The target was the small subunit of molybdopterin synthase from Nitrososphaeria: MTSQLMPKIRVTVLYFAQIHETTRKKQETMELSTNTSIKDLVSIILTRYPNIKNIKNVKISVNYHIVNSNSNPILKNDDEVALLPPISGG

The starting binder was a nanobody: QVQLVESGGGLVQAGGSLRLSCAASGFTISDYAMAWFRRAPGKEREFVAAIRVSKGITFYTDSVKGRFTISRDHAKNTVSLQMNSLRPEDTAVYYCATLDRETLDRYWGQGTRVTVSA

Structure prediction before any mutation:
């Protein structure tokens, strides 16, 4: 029996300020399984980009809506996820 | 003490295959994202692949999609990288890495060398 593959979604990740500087990208398309949550995505990004600093103060938005820190929604195909560092630093 | 130990590197001809393994100790990988990076001579370390171990969610850099497969083994507390259709540009030292989700400390293995001859 061949292994089963999870269906994939494609999300766009937007990088701002020092995150943009660290990743050297304004945005990136990521293909992920359909059961991927926001916290799963953030965990992958932080592992992929080991030089991102001060990540506890970064806010996350999905499709222009800030995600509450206690919330962990499942991503959908074509979602836009923004990593929004604090403007004043810190 | 967190420790990551890579193995499986070696010399292989272009078009060949290798399987790398990363054994983790001092923590259970199931709650972590694990990644492979590589450093070619004279270049910066670059991302290759990551897996969110609990759900098996994977992500690959474009140049390895369709050729490399990252996988996990909960019982052995390991992640592996199956590398097929190898090219000379895949020559690098391959590193296993993780991020402690609570402390945000990053951990790296010592690396395993992969050489792909033309």
């Amino acid at each position: 029996m061949t292994s089963q593959l999870m269906p994939k979604i494609r999300v766009t990740v937007l990088y701002f300020a020092q995150i943009h500087e660290t990743t050297r990208k304004k945005q990136e398309t990521m293909e992920l399984s359909t059961n991927t949550s926001i916290k799963d995505l953030v965990s992958i990004i932080l592992t992929r980009y080991p030089n991102i600093k001060n990540i506890k103060n970064v806010k996350i938005s999905v499709n222009y809506h800030i995600v509450n820190s206690n919330s962990n929604p499942i991503l959908k195909n074509d979602d836009e996820v923004a990593l929004l560092p604090p403007i004043s630093g810190g | 003490q967190v420790q990551l130990v890579e193995s499986g590197g070696g010399l292989v001809q272009a078009g060949g295959s290798l399987r790398l393994s990363c054994a983790a100790s001092g923590f259970t990988i199931s709650d972590y994202a694990m990644a492979w990076f590589r450093r070619a001579p004279g270049k910066e370390r670059e991302f290759v692949a990551a897996i969110r171990v609990s759900k098996g969610i994977t992500f690959y850099t474009d140049s390895v999609k369709g050729r490399f497969t990252i996988s996990r083994d909960h019982a052995k507390n390991t992640v592996s990288l199956q590398m097929n259709s190898l090219r000379p540009e895949d020559t690098a030292v391959y590193y296993c890495a993780t991020l402690d989700r609570e402390t945000l400390d990053r951990y790296w293995g010592q690396g395993t060398r992969v050489t792909v001859s033309a």

The site centered on the target helix from D40 to R48, flanked by a strand carrying M30 and a loop carrying P50, I55 and K56. Both chains are numbered sequentially, without an antibody numbering scheme. All structures and binding effects described here were predicted by computation, and none was measured. Each candidate was made from, and compared with, the best design so far, called the parent.

The first candidate carried T58K/R101M. In CDR2, T58 only grazed target K8, E31 and L32, while R101 in CDR3 had no steady contact. The calculation favored the pair, which became the parent. K58 had no steady partner, but M101 packed against target S43 and L46. This added hydrophobic contact probably helped, although neither substitution was tested alone.

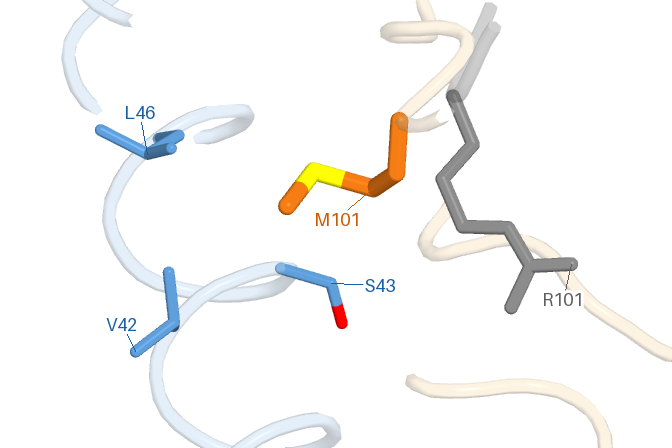
R101M near target V42, S43 and L46, with the old side chain gray, the new one orange and target residues blue. The close-ups each come from a single predicted structure, whose polar contacts are dashed; the text follows the consensus of the predictions, so the two can differ.

R106L replaced a CDR3 arginine that lay against target P50 and hydrogen-bonded to the backbone of L46 and P50. It was strongly disfavored. Leucine still touched the proline, but its side chain cannot donate hydrogen bonds, suggesting that the exposed backbone at this helix end needed a polar partner.

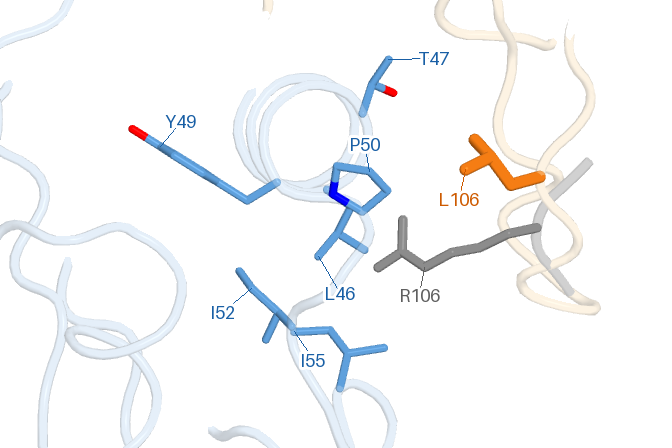
R106L beside target L46, P50 and I52.

In CDR2, I57P/F59W changed an isoleucine resting on target T36, D40 and I44 and a phenylalanine touching M30 and R48. The calculation disfavored it heavily. P57 merely brushed target S33, while W59 met M30 and I44. Lost isoleucine packing and proline's constraint on the backbone were plausible causes.

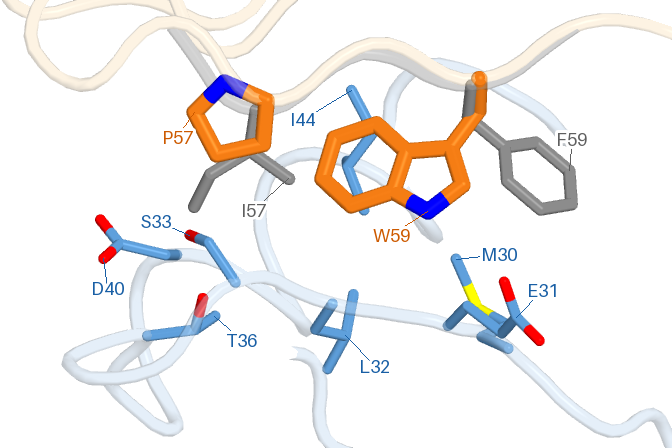
I57P/F59W with target M30, S33, T36, D40 and I44.

A33W/R52N altered a CDR1 alanine touching target S43 and a CDR2 arginine that packed against target D40 and I44, forming a salt bridge with the aspartate. This candidate was disfavored. W33 covered target D40, S43 and I44, and N52 hydrogen-bonded to D40. However, that salt bridge was gone, and binder K55 lost its hydrogen bond to the target N35 backbone. These losses may have outweighed the new packing.

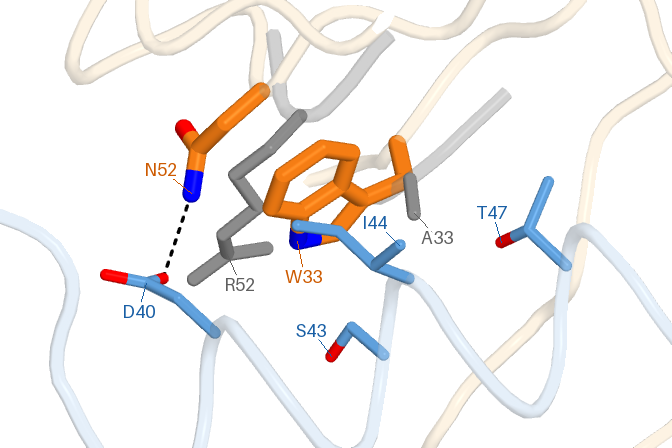
A33W/R52N facing target D40, S43, I44 and T47.

K55H/L99H replaced the CDR2 lysine, which bonded to target N35 and paired with D40, and a CDR3 leucine lying on target L46 and I55. The calculation strongly disfavored the combination. No reliable binding pose emerged, so contacts could not explain the result, though histidine is usually less charged than lysine and more polar than leucine.

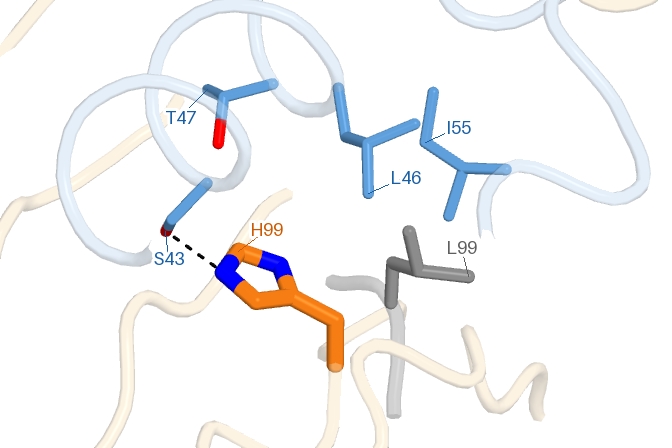
L99H with target S43, L46, T47 and I55.

F59W was then made alone, enlarging the ring that touched target M30 and R48. It was favored and carried forward. Tryptophan kept both contacts and reached target E28 and I45, apparently filling more of the space between strand and helix. This pointed to proline as the likely liability in I57P/F59W.

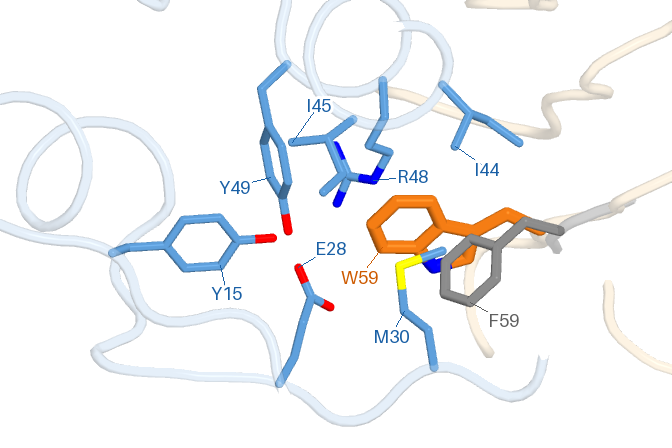
F59W among target E28, M30, I45 and R48.

L104Q put an amide in place of a CDR3 leucine that rested on target I55 and K56. The calculation was essentially indifferent, and the parent stayed. Glutamine preserved both contacts and hydrogen-bonded to the target I55 backbone, a gain perhaps offset by the cost of taking the amide out of water.

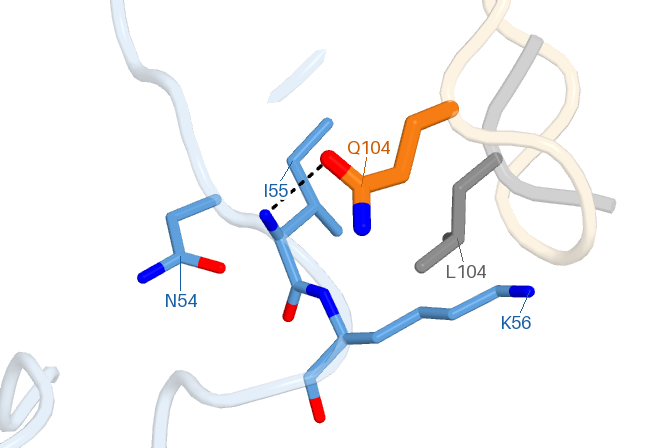
L104Q beside target N54, I55 and K56.

A33T/L104Q repeated that substitution and also changed A33, which now touched target S43, I44 and T47. The pair was strongly disfavored and could not be placed confidently on the target. Since L104Q alone had been neutral, threonine seemed poorly tolerated in this background, for reasons the contacts could not show.

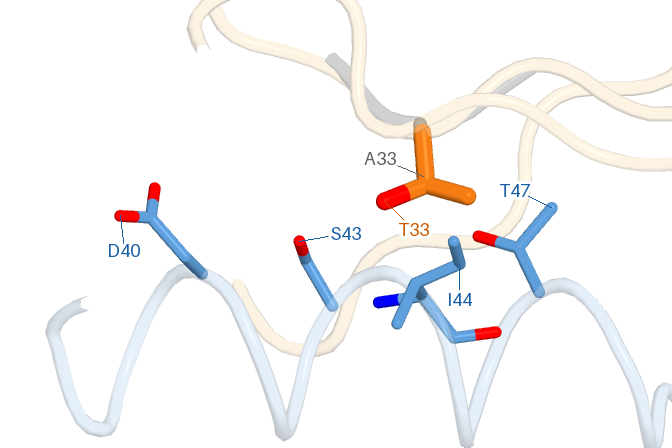
A33T, laid onto the parent's pose, near target D40, S43, I44 and T47.

L104W/R106W exchanged the leucine on target I55 and K56, and the arginine bonded to the target backbone, for tryptophans. The calculation disfavored this candidate. W104 additionally reached target K39, V42 and L46, and W106 lay on L46 and T47, but the pose shifted and the arginine's hydrogen bonds disappeared. Broader packing apparently did not compensate.

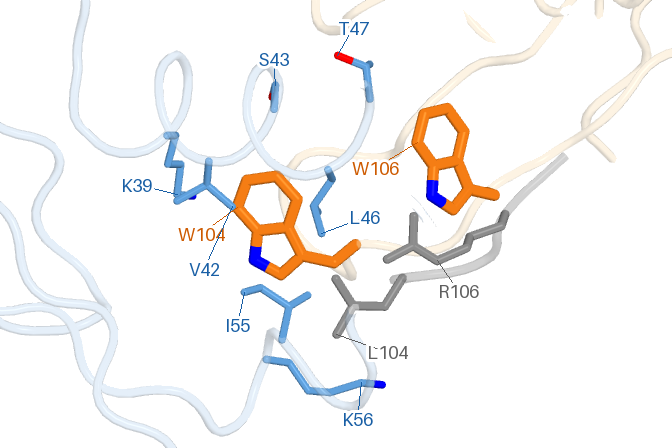
L104W/R106W against target K39, V42, L46, T47, I55 and K56.

A33I/W59F enlarged the alanine facing target S43, I44 and T47 and trimmed the tryptophan spanning target E28, M30, I45 and R48. It was disfavored by a wide margin. I33 touched the same residues as alanine, F59 met only target I44, and binder L99 lost target I55. Crowding against the helix and reduced aromatic packing could both have contributed.

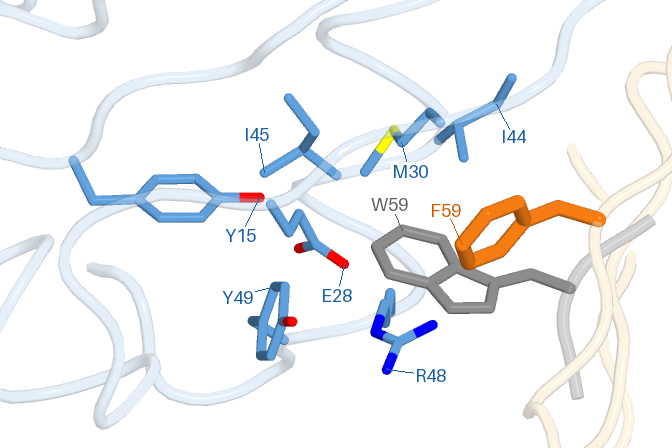
W59F among target E28, M30, I44, I45 and R48.

A33T/W59F changed the same helix-facing alanine and strand-facing tryptophan. The calculation favored this version, making it the parent. T33 hydrogen-bonded to target S43 while packing against I44 and T47, and F59 touched target M30 and I44. Binder R52 also gained a hydrogen bond to target S43. Threonine's hydroxyl, which isoleucine lacks, offered a likely explanation. Its earlier failure alongside binder W59 and Q104 suggested that the benefit depended on the rest of the interface.

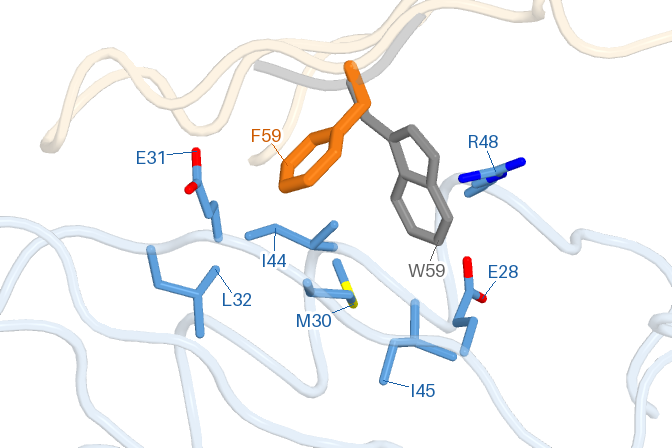
W59F near target M30, L32, I44 and R48.

T33W replaced the threonine bonded to target S43 with a large aromatic residue. It was heavily disfavored, and no dependable pose was found. Together with the earlier tryptophan and isoleucine variants, this implied little room between CDR1 and the helix.

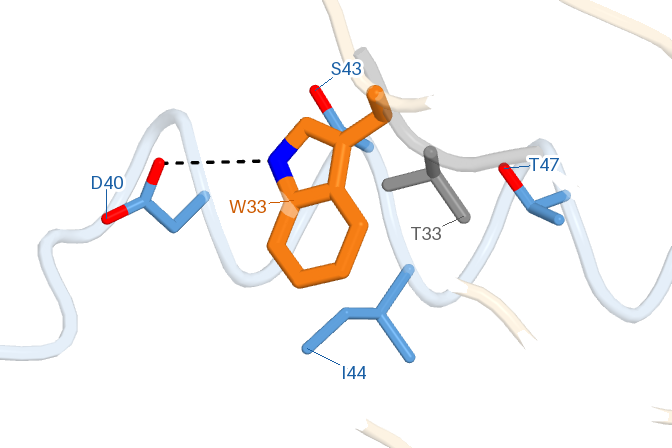
T33W with target D40, S43, I44 and T47.

M101R/R106L removed a methionine then touching target K39, V42 and S43, along with the arginine bonded to target L46 and P50. The calculation strongly disfavored it and gave no trustworthy pose. R106L had been damaging alone, so the effect of restoring binder R101 could not be separated.

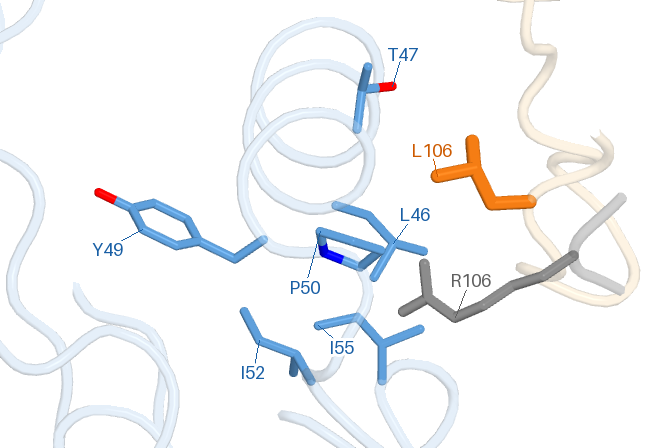
R106L with target L46, Y49, P50 and I52.

R52Y changed the arginine that paired with target D40, hydrogen-bonded to S43 and lay against I44. This substitution was disfavored. Tyrosine kept the packing and hydrogen-bonded to target D40, but lost the salt bridge and the serine bond. As with asparagine, a neutral donor seemed an incomplete replacement for positive charge.

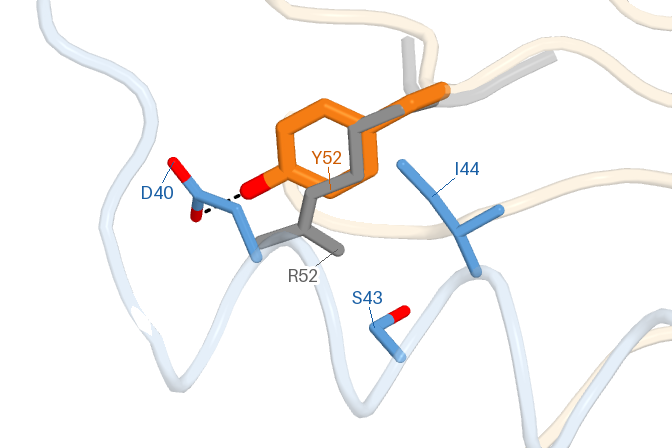
R52Y facing target D40, S43 and I44.

F59M/L104F altered the phenylalanine on target M30 and I44 and the leucine on target I55 and K56. Favored by the calculation, it became the parent. M59 kept its position's contacts and added target R48, while F104 retained leucine's partners. Binder I57 and M101 also regained target I44 and L46, respectively. A flexible methionine and a broader ring may have improved the fit, but their contributions were not isolated.

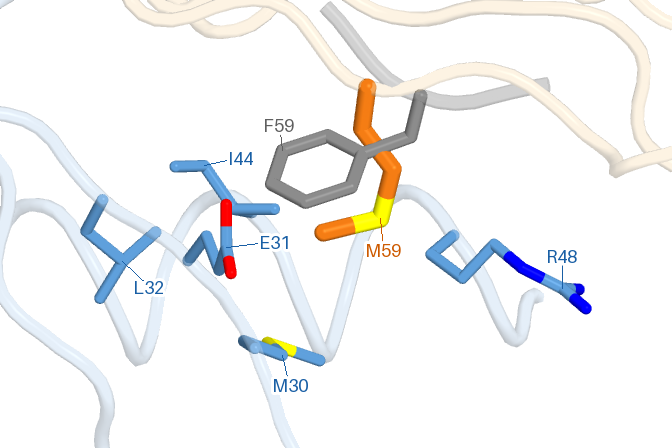
F59M among target M30, I44 and R48.

A97H enlarged a CDR3 alanine that scarcely reached target T47. The calculation showed no clear preference, so alanine was retained. Histidine packed against target T47 and P50, but these additional contacts brought no evident benefit.

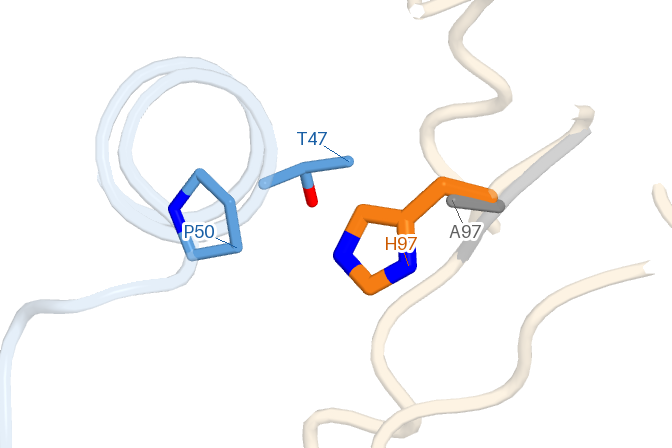
A97H beside target T47 and P50.

M101L/R106I replaced the methionine on target S43 and L46 and the arginine that now bonded to the backbone of target L46, P50 and I52. The pair was strongly disfavored. L101 kept only target S43, and I106 only its packing on P50. The lost hydrogen bonds were the likeliest cause, consistent with every other replacement of R106, although reduced packing at binder position 101 may have contributed.

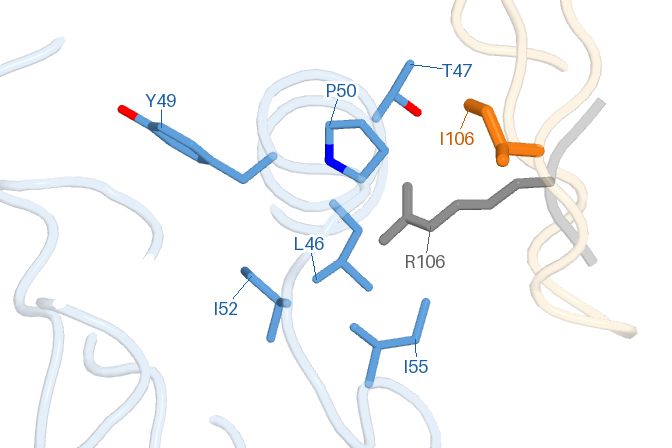
R106I near target L46, P50 and I52.

The best design was therefore the F59M/L104F candidate, which the calculation favored greatly over the start. Altogether it carried A33T/T58K/F59M/R101M/L104F: QVQLVESGGGLVQAGGSLRLSCAASGFTISDYTMAWFRRAPGKEREFVAAIRVSKGIKMYTDSVKGRFTISRDHAKNTVSLQMNSLRPEDTAVYYCATLDMETFDRYWGQGTRVTVSA

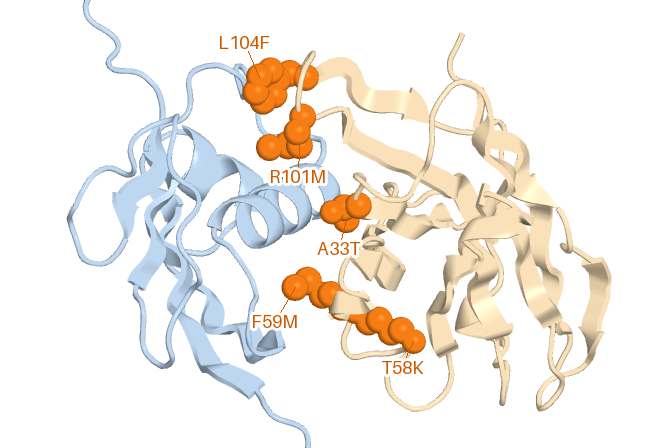
The final complex, with the target pale blue, the binder pale orange and side chains that differ from the start as orange spheres.

Against this target, the predictions favored polar anchors at both ends of the helix: binder R52 and K55 paired with target D40, and binder R106 donated hydrogen bonds to the backbone of target L46, P50 and I52. Between them, binder position 33 needed a small side chain, with threonine bonding to target S43 when accompanied by phenylalanine or methionine at binder position 59.

Around these anchors, the predictions favored hydrophobic packing: binder I57 and M59 on the helix and neighboring strand region, L99 and M101 around target L46, and F104 on target I55 and K56, where glutamine was also tolerated as a single change. Framework F37, F47 and W108 covered target R48 and P50 but were never varied. The changes to avoid were replacing R106, neutralizing R52 and adding bulk at position 33. Proline at 57 and histidines at 55 and 99 also looked unfavorable, on the less direct evidence of paired substitutions.